Interviewer: The target is the peptidase S1 domain of human inactive serine protease 54: VFYGPDPKEGLVSSMEFPWVVSLQDSQYTHLAFGCILSEFWVLSIASAIQNRKDIVVIVGISNMDPSKIAHTEYPVNTIIIHEDFDNNSMSNNIALLKTDTAMHFGNLVQSICFLGRMLHTPPVLQNCWVSGWNPTSATGNHMTMSVLRKIFVKDLDMCPLYKLQKTECGSHTKEETKTACLGDPGSPMMCQLQQFDLWVLRGVLNFGGETCPGLFLYTKVEDYSKWITSKAE

The starting minibinder is: MADENETTDEFNERVVRHIFEKAREIIKEEGLPEEEARKLLEEARRIAEALFGGPWHYEYLER

Modelled complex:
Amino acid sequence: VFYGPDPKEGLVSSMEFPWVVSLQDSQYTHLAFGCILSEFWVLSIASAIQNRKDIVVIVGISNMDPSKIAHTEYPVNTIIIHEDFDNNSMSNNIALLKTDTAMHFGNLVQSICFLGRMLHTPPVLQNCWVSGWNPTSATGNHMTMSVLRKIFVKDLDMCPLYKLQKTECGSHTKEETKTACLGDPGSPMMCQLQQFDLWVLRGVLNFGGETCPGLFLYTKVEDYSKWITSKAE
Amino acid sequence: MADENETTDEFNERVVRHIFEKAREIIKEEGLPEEEARKLLEEARRIAEALFGGPWHYEYLER
């Protein structure tokens, strides 16, 4: 939460996004991204993992040497899908995963915090970023575990078509043309509480949008803060 | 910033301490009058409670 991304878009350096994880199946195929909430708990989206039984959490994926990622993994023993997840509308698209053992935190592996819903004067969040893998794999036939990258995104006040499904949306900027479209399920969207120099989790991506640049949908974690705290102990 | 094997409680406390330290830095550097300073410390407390539940007190200078 104290490390924010370098304002330059592009490849993620090893100290940026230490909360980002790859959720993989027993054959080490990437299913979705997620983010670390605490030493046992990872947050992601329900749609990407809802029928999986064998998931491992791969941590430290912001390291620019991807050959080292396979040495830092944590099997999942519990998967909690939101009880009201609707696969057709993608409403309540949120899930929690508990690791068998505590994840080891350090410079490359850390948790991120999030705000609960505040009723009167919600704090202003600014400077939002998402992370994901190389764009040549984001729209292709498979995801490659090459190098994590980051893009600047905007949180939209109005989400015309998608607001009816209890989801929020953001947009990729026009300046982020050919390298800037991340559509990776489960990718954390982080924003800054600028007054307090603090980075918080805003949401997790459902879709990266059908066009680049374009709109993307995300699950806003503030709306699920009570669900998260009750389920993740 | 992050210690090896930091627990959730230790992480939460470190974040709360950071929030109040930033509030005090702003108060000092901008020379905020007492009413504005009080409002900022109250906002810091509201943020800490929104993140981790409450109650939290501004006295996180030392434990």
């Amino acid at each position: 939460v104290f490390y924010g991304p370098d304002p330059k878009e592009g490849l993620v350096s090893s100290m940026e996004f230490p909360w980002v994880v790859s959720l993989q199946d027993s054959q080490y195929t990437h299913l979705a991204f997620g983010c670390i909430l605490s030493e046992f708990w990872v947050l992601s989206i329900a749609s990407a993992i809802q029928n999986r039984k064998d998931i491992v959490v791969i941590v430290g994926i912001s390291n620019m040497d991807p050959s080292k990622i396979a040495h830092t993994e944590y099997p999942v023993n519990t998967i909690i899908i939101h009880e009201d997840f609707d696969n057709n509308s993608m409403s309540n698209n949120i899930a929690l995963l508990k690791t068998d053992t505590a994840m080891h935190f350090g410079n490359l592996v850390q948790s991120i915090c999030f705000l609960g819903r505040m009723l009167h004067t919600p704090p202003v969040l600014q400077n939002c970023w998402v992370s994901g893998w190389n764009p040549t794999s984001a729209t292709g036939n498979h995801m490659t575990m090459s190098v994590l990258r980051k893009i600047f995104v905007k949180d939209l006040d109005m989400c015309p078509l998608y607001k009816l499904q209890k989801t929020e949306c953001g947009s990729h900027t026009k300046e982020e043309t050919k390298t800037a479209c991340l559509g990776d399920p489960g990718s954390p969207m982080m924003c800054q509480l600028q007054q307090f120099d603090l980075w918080v989790l805003r949401g997790v991506l459902n879709f990266g949008g059908e066009t680049c640049p374009g709109l993307f949908l995300y699950t806003k974690v503030e709306d699920y803060s009570k669900w998260i705290t009750s389920k993740a102990e | 910033m992050a210690d090896e094997n930091e627990t959730t409680d230790e992480f939460n406390e470190r974040v709360v301490r950071h929030i109040f330290e930033k509030a005090r830095e702003i108060i000092k550097e901008e020379g905020l009058p007492e009413e504005e300073a009080r409002k900022l410390l109250e906002e810091a407390r509201r943020i800490a409670e929104a993140l981790f539940g409450g109650p939290w007190h501004y006295e996180y200078l030392e434990r």

Designer: All structures and binding outcomes here are computed predictions, not measurements.

Interviewer: Binder loop residue D3 grazes target F105, and N5 hydrogen-bonds to target H104. Does D3->K with N5->G reduce binding?

Designer: No, it increases predicted binding, and this mutant becomes the current lead. The G5 backbone hydrogen-bonds to target H104 and F105, perhaps because flexible glycine lets the loop settle closer.

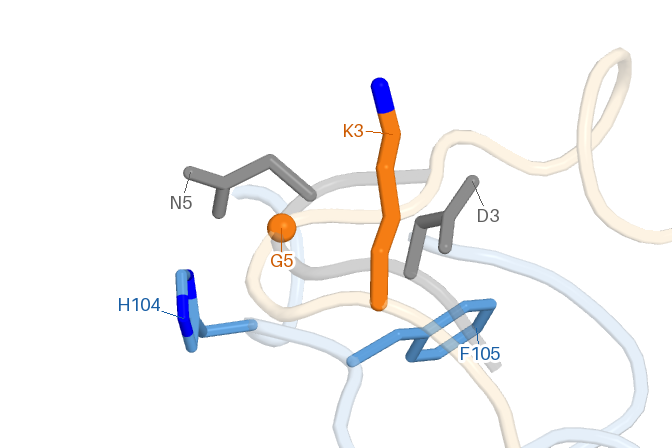
D3->K and N5->G near target H104 and F105, with old side chains gray, new ones orange and target residues blue. In every panel, a dashed line is a polar contact in that particular model; the discussion ignores those that don't recur across predictions.

Interviewer: K3 only brushes target F105 and G106. How does the reversal K3->D compare with the current lead?

Designer: It is predicted to bind about as well, so K3 stays. Aspartate makes the same faint contacts, which points to G5 as the source of the earlier gain.

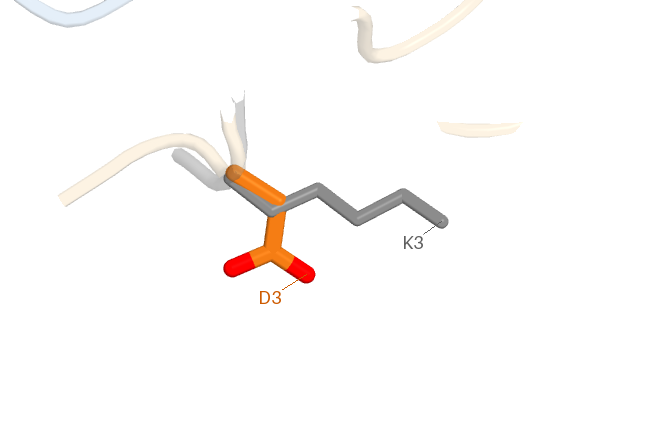
The binder replacement K3->D.

Interviewer: E4 hydrogen-bonds to target H104, while E6 and T7 skim target E39. Is E4->H, E6->I and T7->Y together a downgrade?

Designer: Yes, a large predicted downgrade. The binder shifts, putting H4 against target F40 and K98, I6 against target L37 and W41, and Y7 against target C113 and F114. Losing the loop's bonds to H104 may contribute, but no single replacement can be blamed.

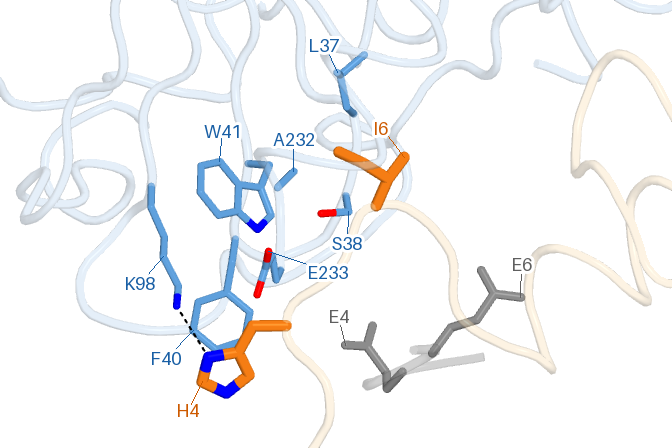
E4->H and E6->I near target L37, F40, W41 and K98, with the old binder laid onto the new pose.

Interviewer: A2 rests on target Q110, K22 lies against target F196 and D197, and E43 grazes that F196. Is A2->T, K22->W and E43->F worth pursuing?

Designer: No, predicted binding is far worse. The binder has no reliable placement, so contacts cannot explain why.

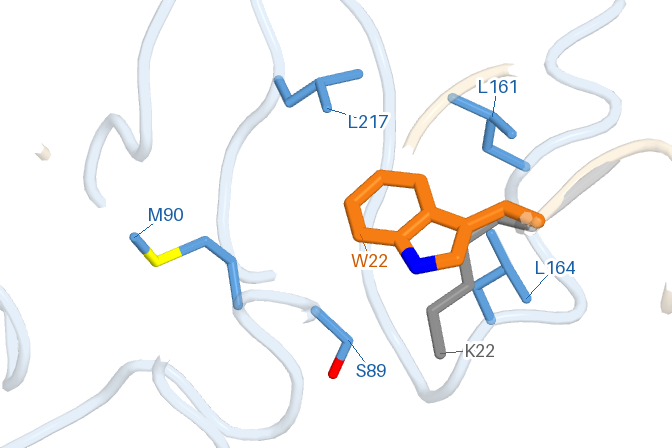
K22->W with target S89, M90, L161, L164 and L217, the old binder laid onto the new pose.

Interviewer: In the second helix, E49 brushes target R117, and L51 sits against target C113, F114 and L115. Weaker or stronger with E49->Q and L51->W?

Designer: Much weaker, by prediction. Q49 still brushes R117, but W51 loses target L115, and the binder's opening loop changes contacts. Tryptophan may be too bulky here.

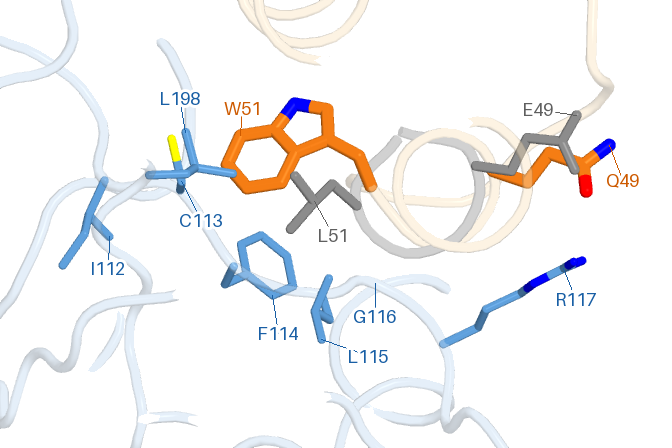
L51->W and E49->Q beside target C113, F114, L115 and R117.

Interviewer: What happens with E49->Q alone, at that faint contact with target R117?

Designer: Predicted binding stays put, as does the current lead. Glutamine touches R117 just as lightly, implicating W51 in the previous loss.

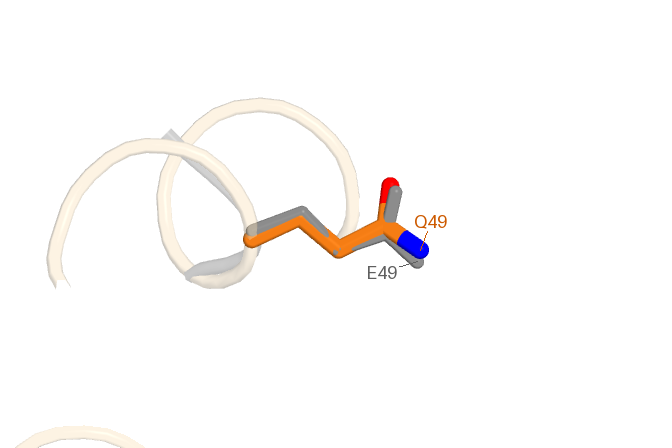
The binder replacement E49->Q.

Interviewer: In the first helix, F11 lies against target S111 and C113, and I26 grazes target Q195. Loop residue H57 has no lasting contact. Does combining F11->H, I26->R and H57->D reduce binding?

Designer: No, predicted binding increases, and all three enter the current lead. H11 skims target Q110 and S111, R26 grazes Q195, and D57 stays clear. Binder L40 and E43 gain packing against target F196, which might help, but the contacts don't reveal which replacement matters.

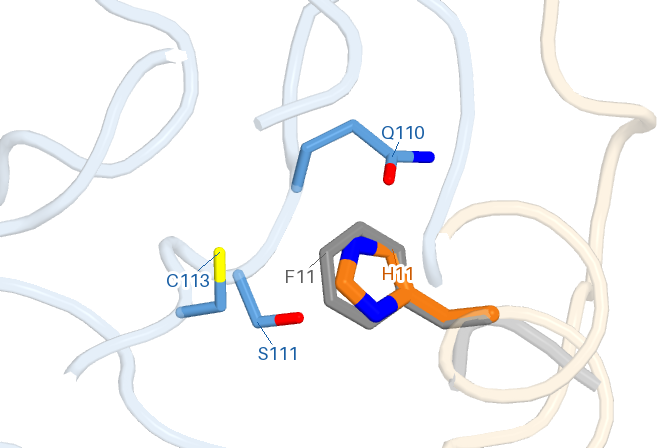
F11->H beside target Q110, S111 and C113.

Interviewer: R46, in the second helix, leans on target L119 and hydrogen-bonds to the target's T121 backbone. Describe how R46->L compares.

Designer: It is modelled to bind much like the current lead, which stands. Leucine loses the bond and scarcely reaches L119, so those contacts seem dispensable or offset elsewhere.

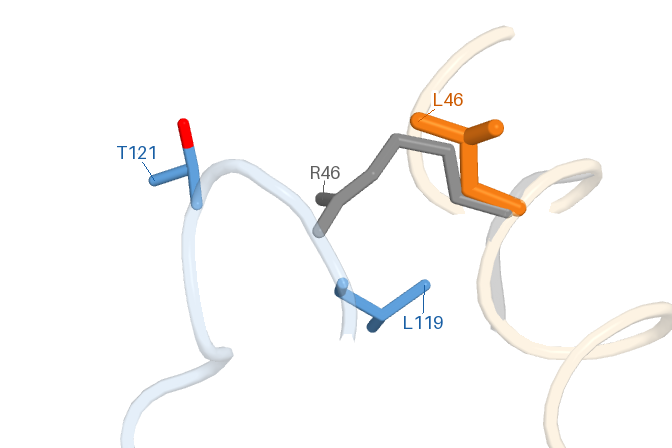
R46->L beside target L119 and T121.

Interviewer: G5 shares a backbone hydrogen bond with target F105, A50 does likewise with target G116 and R117, and L51 covers target C113 through L115. Should G5->N, A50->N and L51->F count as a downgrade?

Designer: Yes, a predicted downgrade. N5 keeps its F105 bond and F51 additionally reaches target L193 and L198, but N50 loses the R117 bond. Either asparagine could be responsible, though neither is isolated here.

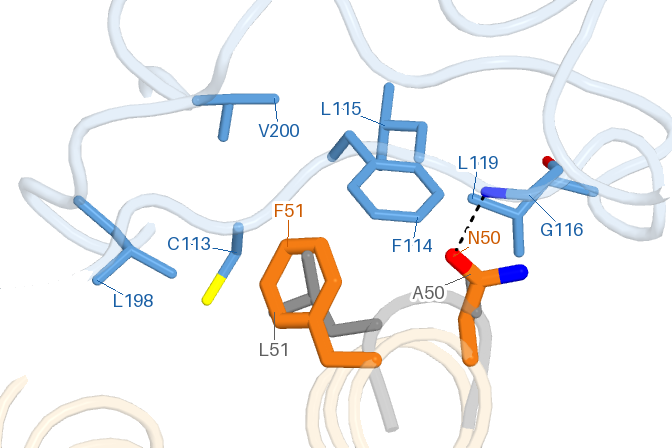
L51->F and A50->N among target C113, F114, L115, G116, L119 and L198.

Interviewer: E49 hardly reaches target R117. Is E49->Y worth pursuing?

Designer: Not for binding, which is predicted to be unchanged, so E49 stays. Tyrosine does rest against R117, but that contact apparently adds little.

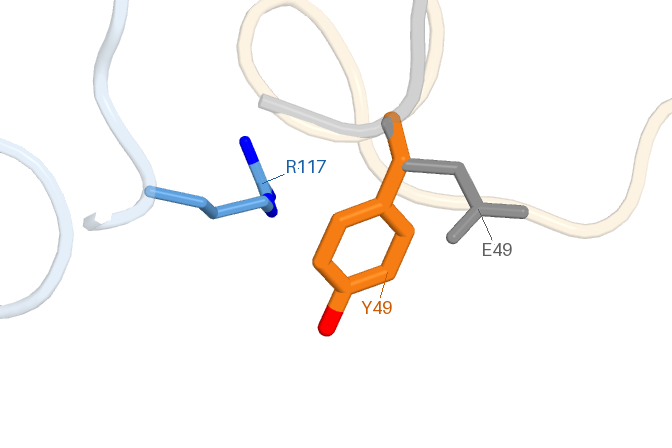
E49->Y beside target R117.

Interviewer: Back to L51, against target C113, F114 and L115. Weaker or stronger with only L51->F?

Designer: Slightly stronger in the prediction, making this the current lead. Phenylalanine keeps those contacts and adds target L198 and V200. Its ring plausibly fills the hydrophobic patch better than leucine, without tryptophan's bulk.

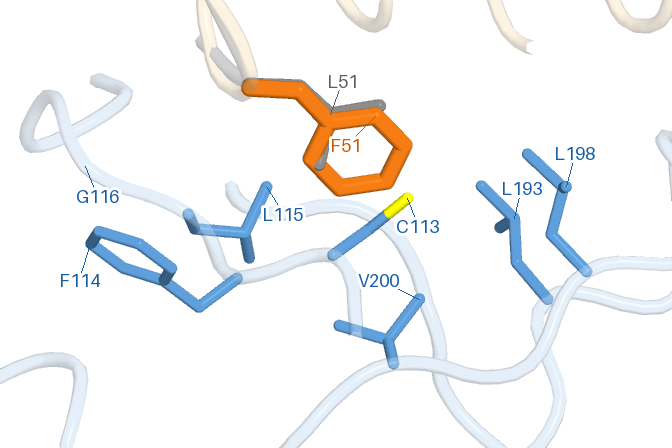
L51->F among target C113, F114, L115, L198 and V200.

Interviewer: With F51 touching those five target residues, what happens on introducing F51->M?

Designer: Computed binding stays level, and F51 remains. Methionine loses target F114 but retains L198 and V200, suggesting that hydrophobic reach matters more than aromaticity.

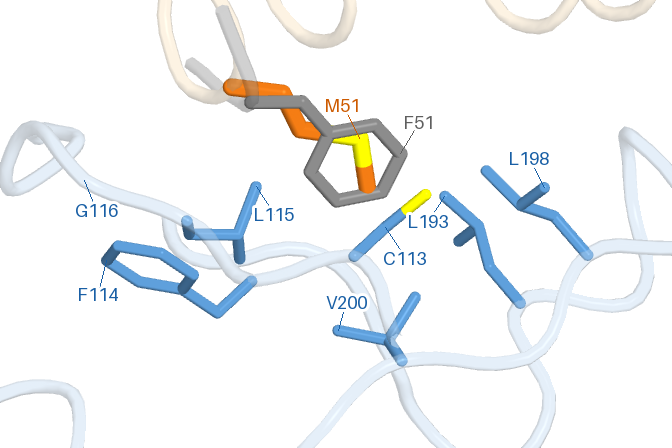
F51->M among target C113, F114, L115, L198 and V200.

Interviewer: V15, in the first helix, nestles against target C113 and L198. Does V15->I reduce binding?

Designer: No, predicted binding holds, and the current lead keeps valine. Isoleucine preserves both contacts and adds target V1, so the extra carbon seems merely tolerated.

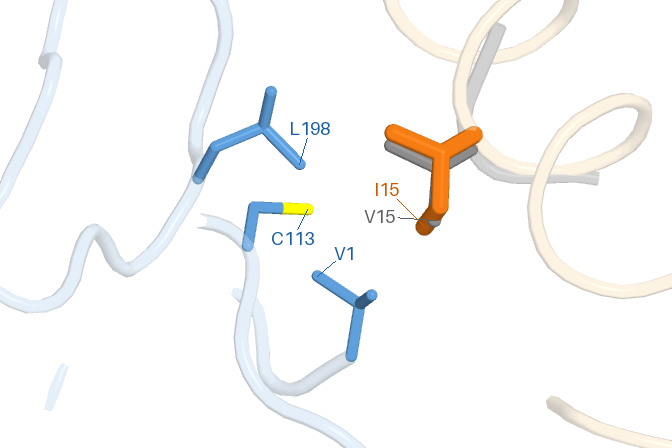
V15->I beside target V1, C113 and L198.

Interviewer: R26 grazes target Q195, A50 bonds to the target backbone and touches its L119, and F51 fills the hydrophobic patch. How does the mutant with R26->I, A50->M and F51->L compare?

Designer: It is predicted to bind more weakly than the current lead. I26 meets Q195, and M50 keeps its backbone bonds but trades L119 for target R117 and H120 through P123. L51 gives up target L198 and V200, which probably explains part of the loss.

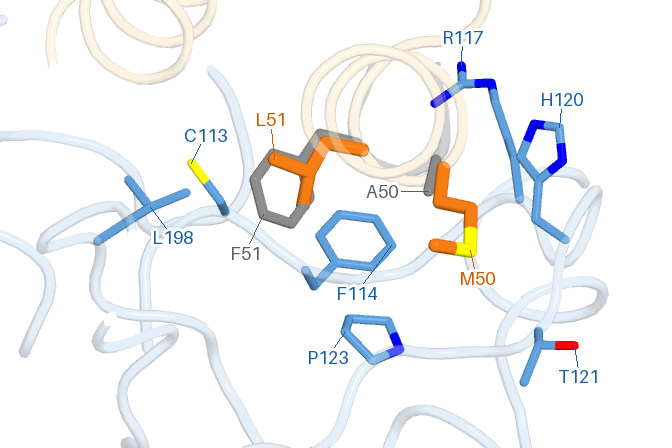
A50->M and F51->L near target C113, F114, R117, H120, P123 and L198.

Interviewer: Which design is best overall?

Designer: The one carrying D3->K, N5->G, F11->H, I26->R, L51->F and H57->D. It is predicted to bind far better than the start, with a confidently modelled interface.

Its sequence is: MAKEGETTDEHNERVVRHIFEKARERIKEEGLPEEEARKLLEEARRIAEAFFGGPWDYEYLER

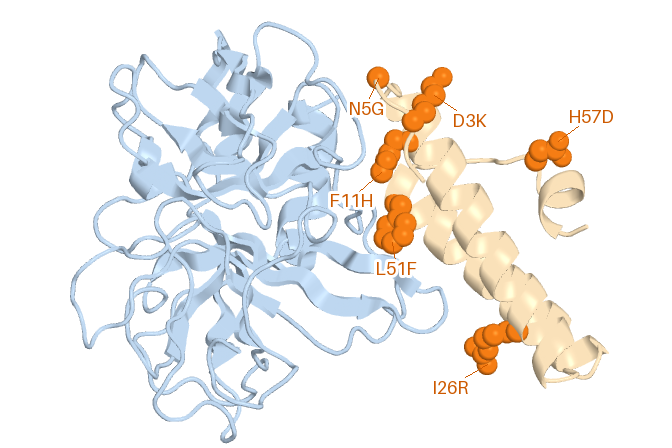
The final complex, with the target pale blue, the binder pale orange and side chains that differ from the start as orange spheres.

Interviewer: What does this target want from a binder?

Designer: The predictions favor hydrophobic packing bordered by backbone hydrogen bonds. Binder position 51 suits phenylalanine or methionine, reaching from target C113 to L198 and V200, and position 15 accepts valine or isoleucine. Binder I19, L40, A44 and I47 surround target F196, while K22 forms a salt bridge with target D197, though none of these is varied alone.

They also favor glycine at binder position 5, bonding to target H104 and F105, and probably a small alanine at 50, bonding to target G116 and R117. The replacements at binder positions 3, 46 and 49 matter little. They disfavor tryptophan at 51 and, with less certainty about individual causes, the combinations that enlarge position 50, rebuild loop positions 4, 6 and 7, or put aromatics at 22 and 43.